# Side-chain substitutions in a minibinder for a plant response regulatory domain

The target is a response regulatory domain-containing protein from seed plants, or one domain of it: MADYGDEPHVLAVDDNLVDRKMIEALLKNSSCRVTTAENGMRALEYLGIRDDQPGESSVSATTSKVNLIITDYCMPGMTGFELLKKVKGSSILKEVPVVIVSSENVPTRINKCLAEGAQMFMLKPLKASDVKKLRCHLMNCRT

The starting design is an 85-residue minibinder: SPSLEAFYRTSFRHVQRLLRQGRPQQAAAALKDMYRELKRRVQQRRQQMKEAGAGGAELARFDARMGAILRRMEALFDRRVGPAL

Computed backbone of the complex, before any changes:
């Protein structure tokens, strides 16, 4: 009688191949279902946020529900902060927790991200213990 | 000046050497740095080609060649570096 129905679905966004592969492996080894995106625009496309096409439903894609977004901060084109703002500006997706990851501990960036509703800000390299904390947070919260 | 391909080959061999030495964390770091630098050089070379008047077909051939290199790097991670971590 196995019940495997409640793996959190994580969208991991990072423009560096190695970092993206490493977080994907860490999350999968921590009983998460993982989708990756190589930049902020591909992440928005996956999430169904289409601010440049008025009249389309923001969640009409075949995308399964995302329970957590983890995004690198420094990405060309669209930073993780800009992605955070787009997600928190969506009436449908604003409740999805967003975690920012970065190679740099920059207090002004940390404060900006938290003020805009990021769940937390984490330093790379992520470890299995970091992912365990994130997973426990998701599973322990009010749901 | 060294070609993009020479940079790729030298860097690829370095990652493989670290794997043979049983240093997969260092191999992953080296591959991360290689990917970042290669993408920077590819973008630079592509821009130089455009400024020199390269046509759409020539840019497309360059993009296909660089895409193949990037796919080989991904395969190196998936087959060797990732499993060794």
């Amino acid at each position: 009688m196995a019940d495997y129905g409640d793996e959190p679905h994580v969208l991991a966004v990072d423009d560096n191949l190695v970092d993206r592969k490493m977080i994907e492996a860490l999350l999968k080894n921590s009983s998460c279902r993982v989708t990756t995106a190589e930049n902020g625009m591909r992440a928005l496309e996956y999430l169904g946020i289409r601010d440049d096409q008025p009249g389309e439903s923001s969640v009409s894609a075949t995308t399964s529900k995302v329970n957590l977004i983890i995004t690198d901060y420094c990405m060309p084109g669209m930073t993780g902060f800009e992605l955070l703002k787009k997600v928190k500006g969506s009436s449908i997706l604003k409740e999805v927790p967003v975690v920012i990851v970065s190679s740099e501990n920059v207090p002004t960036r940390i404060n900006k991200c938290l003020a805009e509703g990021a769940q937390m800000f984490m330093l790379k390299p992520l470890k299995a213990s970091d992912v365990k904390k994130l997973r426990c947070h998701l599973m322990n919260c009010r749901t | 000046s060294p070609s993009l391909e020479a940079f790729y080959r030298t860097s690829f061999r370095h990652v493989q050497r670290l794997l043979r030495q049983g240093r997969p964390q260092q191999a992953a770091a080296a591959l991360k740095d290689m990917y970042r630098e290669l993408k920077r050089r590819v973008q630079q070379r592509r821009q130089q080609m455009k400024e020199a008047g390269a046509g759409g077909a020539e840019l497309a051939r360059f993009d296909a060649r660089m895409g193949a290199i990037l796919r080989r790097m991904e395969a190196l991670f998936d087959r060797r570096v990732g499993p060794a971590l």

The site centers on a target helix, where hydrophobic L17, V18 and M22 lie among charged D19, R20 and K21. Loops add D15, N16 and P76. The binder meets this surface with L31, K32 and Y35 from its second helix and E74, F77 and D78 from its third.

Every structure and every effect on binding described here comes from calculation, not experiment. Each variant makes one substitution in the working design, the best sequence so far, and is compared with it. Only favored substitutions carry forward.

## D to E at position 78

In helix 3, the binder's D78 forms a salt bridge with target K21. Can a longer acid do the same job?

Prediction: The variant is expected to bind worse, and it has no reliable pose. Since the charge is unchanged, side-chain length probably matters here.

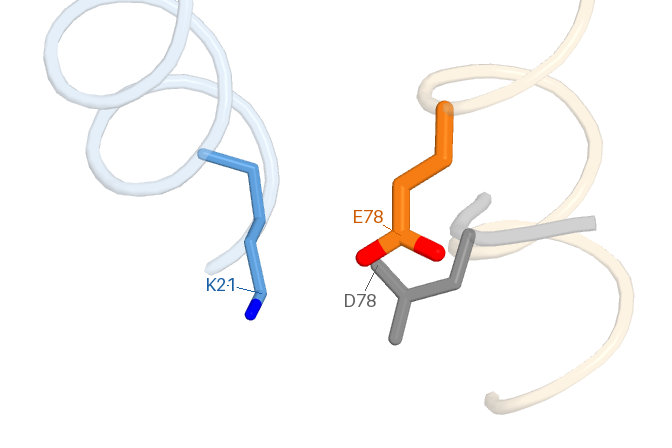
D to E at position 78 beside target K21, with the old side chain gray, the new one orange and the target residue blue. These views use one predicted model apiece and draw its polar contacts as dashes; the description keeps to bonds found in a majority of the models.

## M to T at position 73

M73, also in binder helix 3, only grazes target L17. What happens with a smaller, polar threonine?

Prediction: The calculation disfavors it and cannot place the binder with confidence. So marginal a contact explains little, though beta-branched threonine may suit the helix less well than methionine.

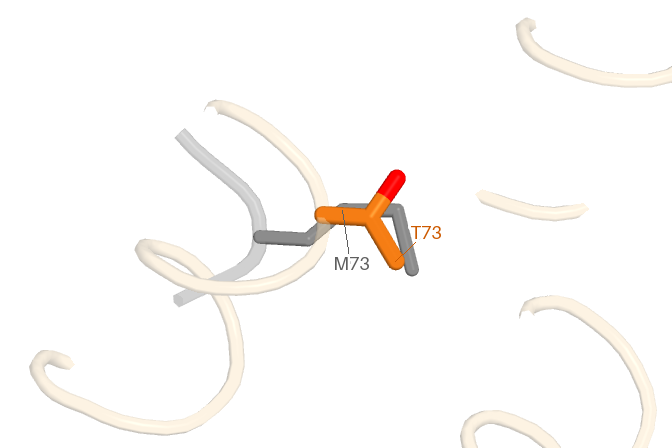
M to T at position 73, with no target residue close enough to be drawn.

## Y to R at position 35

The binder's Y35, in helix 2, rests against target N16 and L17. How does a long, positive side chain fare there?

Prediction: Arginine is predicted to bind far worse, and no dependable pose emerges. This position faces the start of a target helix, where exposed backbone NH groups may make a positive charge unwelcome.

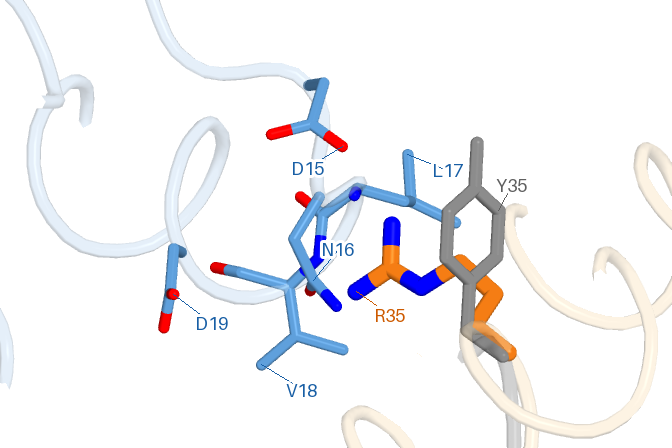
Y to R at position 35, overlaid on the earlier pose near target D15 through D19.

## F to R at position 77

F77 in binder helix 3 lies across target V18, K21 and M22. Can arginine take the ring's place?

Prediction: This substitution is strongly disfavored by the calculation, leaving the binder's placement uncertain. It plausibly removes hydrophobic packing while setting a positive charge beside the target's lysine.

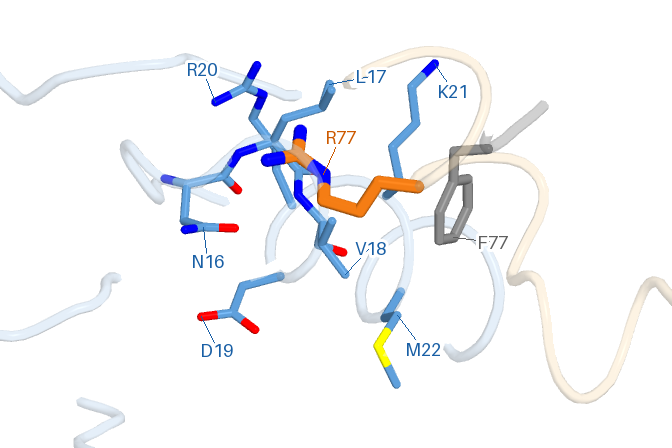
F to R at position 77, overlaid on the earlier pose near target N16 through M22.

## D to Q at position 78

Glutamine replaces the binder's D78, the acid paired with target K21. Is a neutral, polar partner enough?

Prediction: Modelled binding is much worse, with no trustworthy pose. Glutamine both lengthens the side chain and removes its charge, which may explain why it costs more than glutamate.

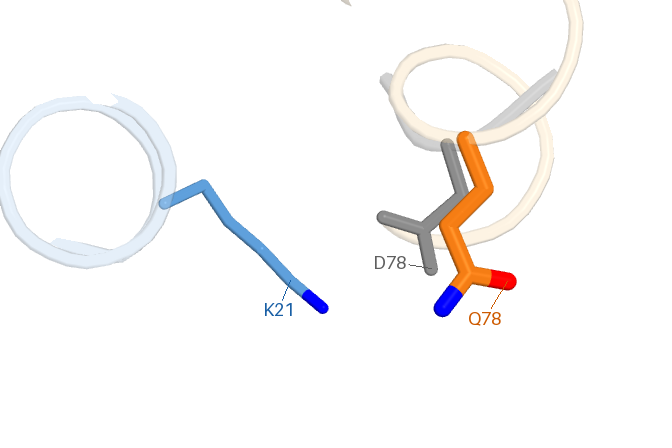
D to Q at position 78, overlaid on the earlier pose beside target K21.

## F to Y at position 77

The binder's F77 touches target V18, K21 and M22. What does adding a hydroxyl to its ring do?

Prediction: The variant is predicted to bind far better, and Y77 enters the working design. The ring still contacts V18 and K21, though no longer M22. A polar tip may suit the surroundings of the lysine, but the contacts alone do not explain so large a gain.

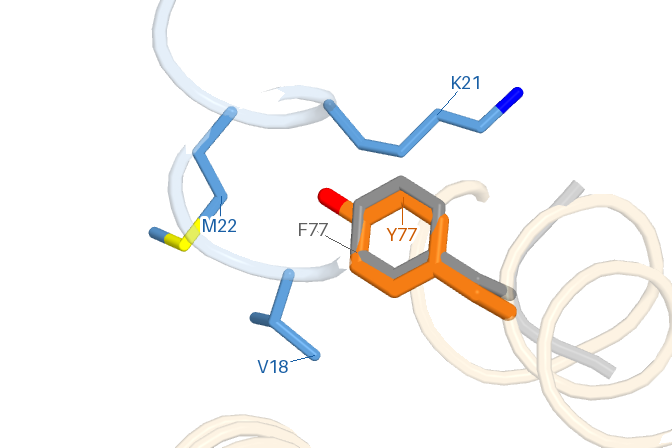
F to Y at position 77, with target V18, K21 and M22.

## Y to E at position 35

Back in helix 2, binder Y35 sits against target N16 and L17. Does glutamate suit this spot?

Prediction: The calculation disfavors the change. E35 keeps both contacts and hydrogen-bonds to the L17 backbone, while binder K39 gains a hydrogen bond to the backbone of target D15. These additions may not repay the cost of losing the ring and pinning down a flexible, charged side chain.

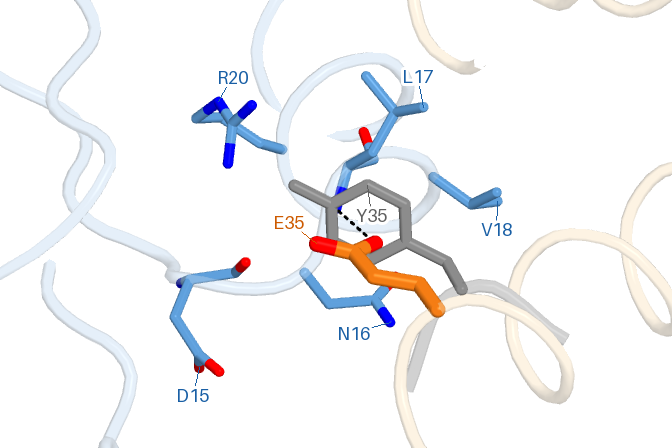
Y to E at position 35, with target D15, N16, L17, V18 and R20.

## E to Y at position 74

E74 in binder helix 3 leans on target L17 and K21 and forms a salt bridge with the lysine. Would an aromatic ring serve here?

Prediction: Tyrosine is expected to bind much worse, and the complex has no convincing arrangement. Loss of the charge pair is a likely cause.

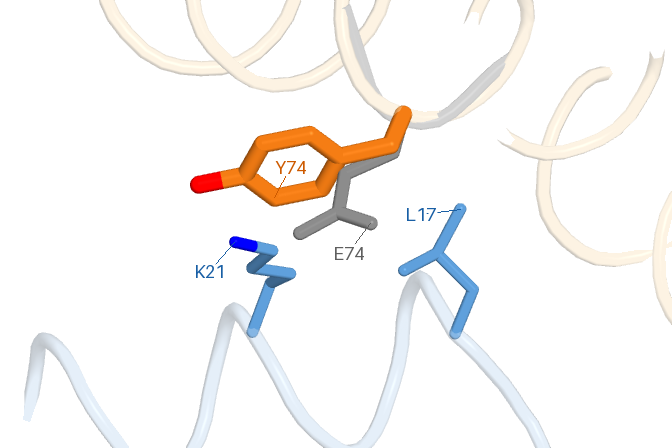
E to Y at position 74, overlaid on the earlier pose with target L17 and K21.

## Q to R at position 43

Q43, farther along binder helix 2, makes no consistent contact with the target. Does arginine make a difference?

Prediction: It is favored by the calculation, so R43 joins Y77 in the working design. The new side chain just brushes target P76. Its reach may extend the edge of the interface, although such a light touch is only a partial explanation.

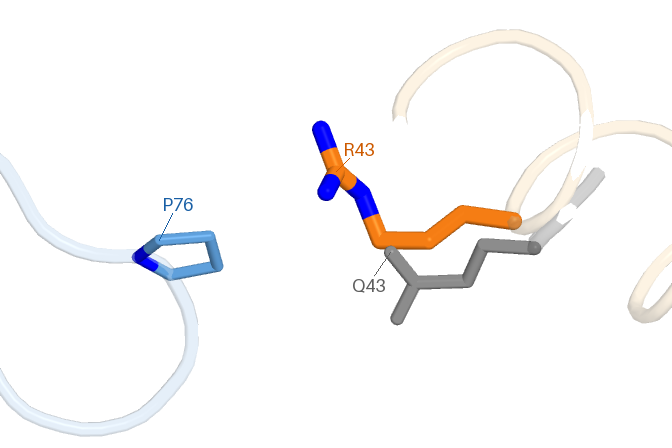
Q to R at position 43, with target P76.

## Y to Q at position 77

The binder's Y77 covers target V18 and K21. Can glutamine, polar but without a ring, replace it?

Prediction: Computed binding is far worse, and the pose is unresolved. Together with the arginine result, this suggests that the position needs a broad aromatic face and that polarity alone is insufficient.

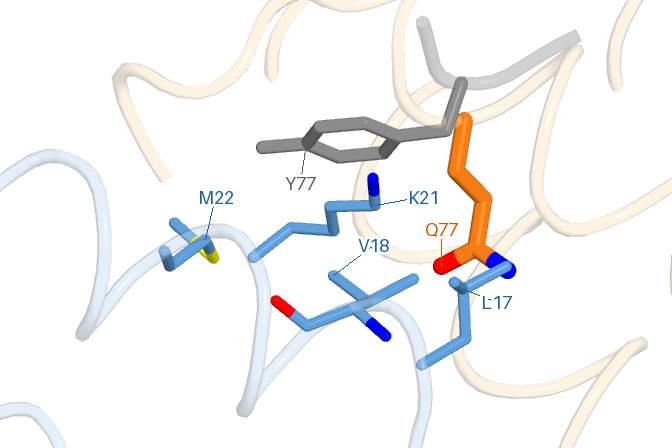
Y to Q at position 77, overlaid on the earlier pose with target L17, V18, K21 and M22.

## E to L at position 74

Binder E74 touches hydrophobic L17 on the target as well as pairing with K21. What if it becomes leucine?

Prediction: The calculation strongly disfavors leucine and gives no reliable pose. Any added hydrophobic contact apparently cannot make up for the missing salt bridge.

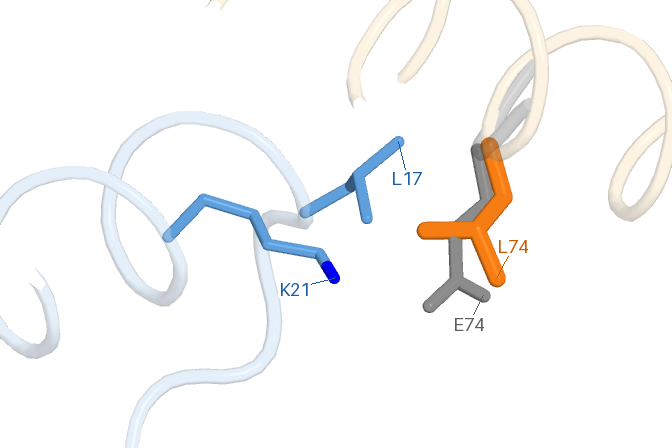
E to L at position 74, overlaid on the earlier pose with target L17 and K21.

## R to L at position 43

The binder's R43 lightly touches target P76. Is leucine a suitable neighbor for that nonpolar ring?

Prediction: Leucine is predicted to bind worse. Like the original glutamine, it has no lasting target contact, suggesting that arginine's length or charge is what helps.

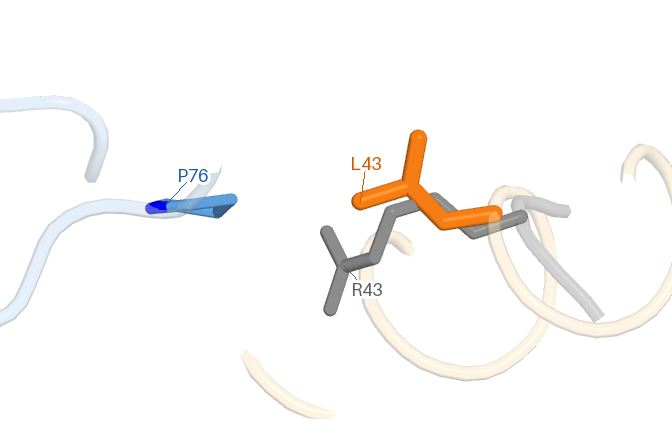
R to L at position 43, with target P76.

## E to V at position 74

Valine is shorter than the binder's E74, which spans target L17 and K21. How does this compact side chain fare?

Prediction: The variant is expected to bind far worse. V74 still meets L17 but loses both the packing and the salt bridge with K21, which points to the lysine as an important partner.

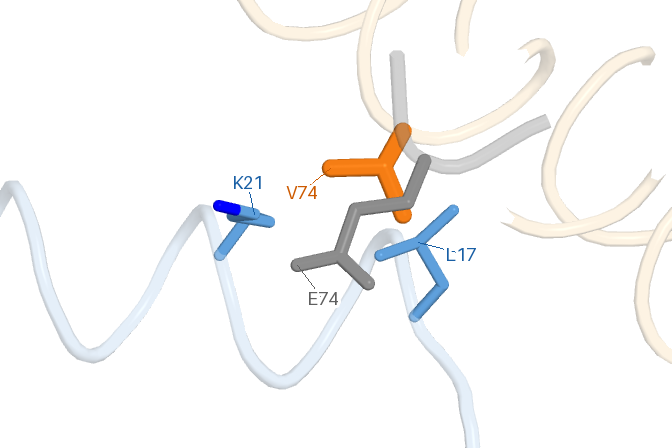
E to V at position 74, with target L17 and K21.

## K to V at position 32

K32 in binder helix 2 contacts target V18 and D19, forms a salt bridge with D19 and makes a backbone hydrogen bond with N16. Can valine stand in?

Prediction: Valine is heavily disfavored by the calculation, with no well-defined placement. It cannot pair with D19, and its branching may also disturb the helix where it approaches the target.

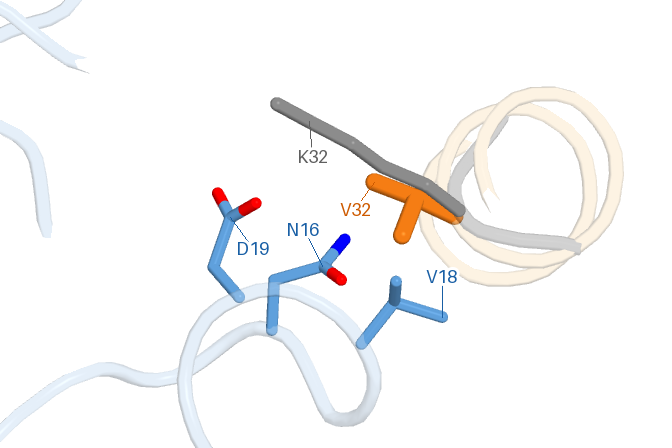
K to V at position 32, overlaid on the earlier pose with target N16, V18 and D19.

## L to I at position 31

L31 in binder helix 2 nestles against target V18. Does swapping it for its isomer matter?

Prediction: Isoleucine is predicted to bind much worse. It still touches V18, so the contacts do not account for the drop. Branching closer to the backbone may alter the fit or strain the helix.

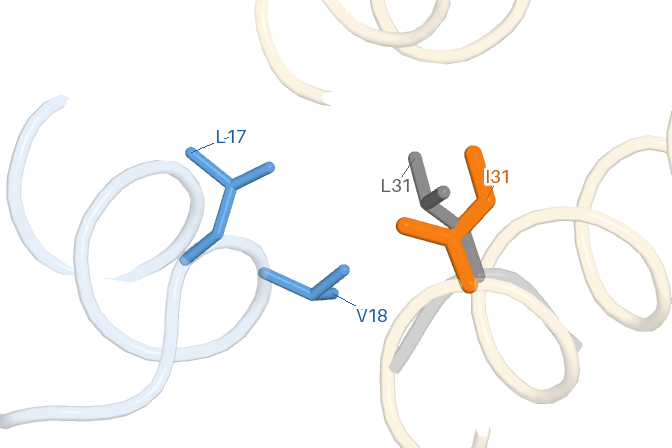
L to I at position 31, with target L17 and V18.

## E to I at position 74

The binder's E74 lies against target L17 and pairs with K21. What does isoleucine do in its place?

Prediction: Modelled binding falls sharply. The binder adopts a different pose, with I74 against target M22, A25 and L26. The shift suggests that the salt bridge helps hold the binder in position.

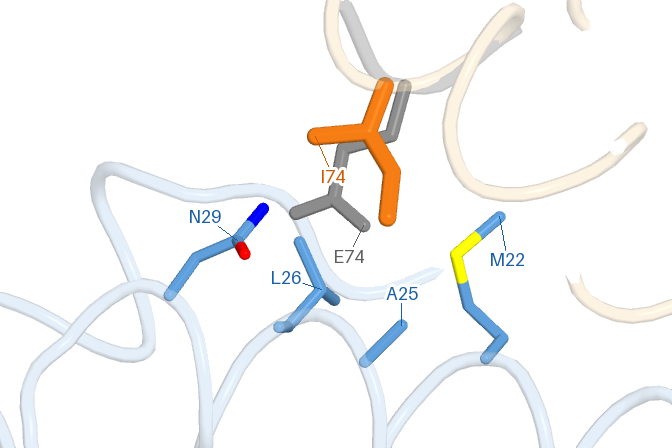
E to I at position 74, with the old binder overlaid on the new pose near target M22, A25, L26 and N29.

## Y to D at position 35

Binder Y35 still rests on target N16 and L17. How does a short acid compare with the ring?

Prediction: Aspartate is predicted to bind better and becomes part of the working design. D35 hydrogen-bonds to N16 and the L17 backbone while staying in contact with L17. Binder K39 gains a hydrogen bond to the backbone of target D15, though it also comes near the like-charged target R20.

Aspartate often caps the start of a helix and may do so here across the interface. Glutamate, tried before R43 was present, is more flexible and lacks the N16 hydrogen bond, which could explain the difference.

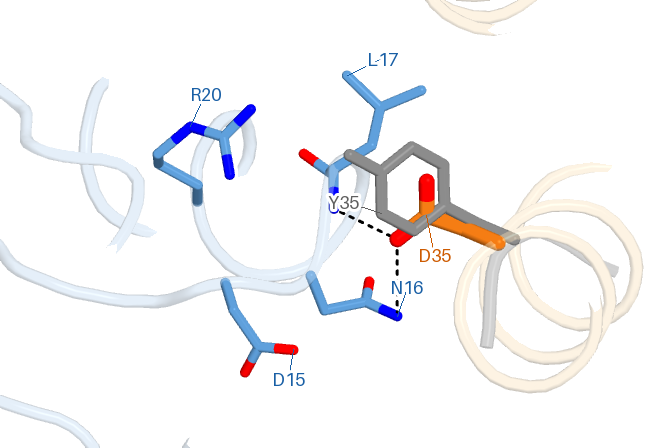
Y to D at position 35, with target D15, N16, L17 and R20.

## E to F at position 74

Binder E74 retains its contacts with target L17 and K21, including the salt bridge. Can phenylalanine cover the same ground?

Prediction: The calculation disfavors it, so glutamate stays. F74 touches both residues but cannot supply the charge pair, again suggesting that packing does only part of the job.

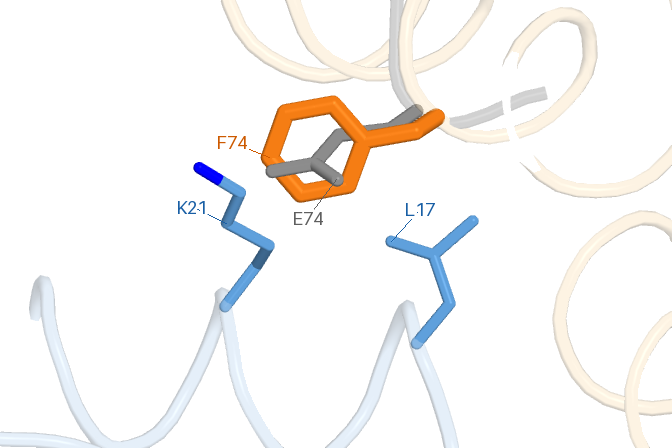
E to F at position 74, with target L17 and K21.

## The final design

The best design combines F to Y at position 77, Q to R at position 43 and Y to D at position 35. It has a confidently modelled interface and is predicted to bind far better than the start.

Its sequence is: SPSLEAFYRTSFRHVQRLLRQGRPQQAAAALKDMDRELKRRVRQRRQQMKEAGAGGAELARFDARMGAILRRMEALYDRRVGPAL

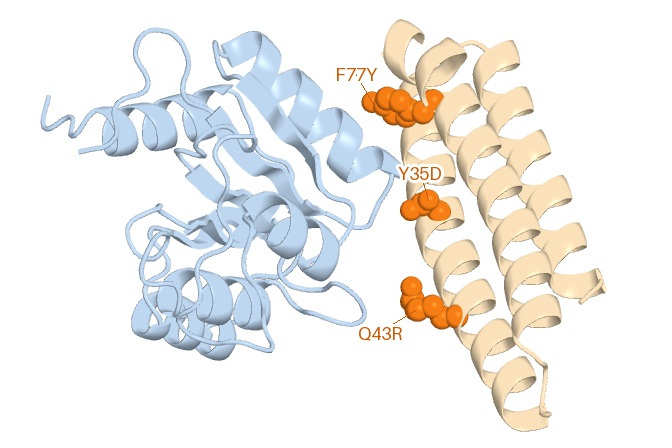
The final complex, with the target pale blue, the binder pale orange and side chains that differ from the start as orange spheres.

## What this target wants from a binder

The predictions favor a binder that covers target L17 and V18 and surrounds them with well-placed polar partners. On binder helix 2, that means leucine at 31 against both residues, lysine at 32 paired with target D19, and aspartate at 35 accepting hydrogen bonds at the start of the target helix. Binder K39 reaches the backbone of target D15, and arginine at 43 rests against target P76 in the final model.

On binder helix 3, the favored arrangement centers on target K21. Glutamate at 74 and aspartate at 78 both form salt bridges with it, while an aromatic ring at 77, preferably tyrosine, lies across K21 and V18.

The calculations argue against replacing the acid at 74 with a hydrophobic or aromatic residue, removing the ring at 77, lengthening or neutralizing the acid at 78, and placing arginine at 35. They also disfavor the beta-branched residues tried at 31, 32, 73 and 74. Similar residues should not be assumed interchangeable here: aspartate is preferred to glutamate at 35 and 78, and leucine to isoleucine at 31.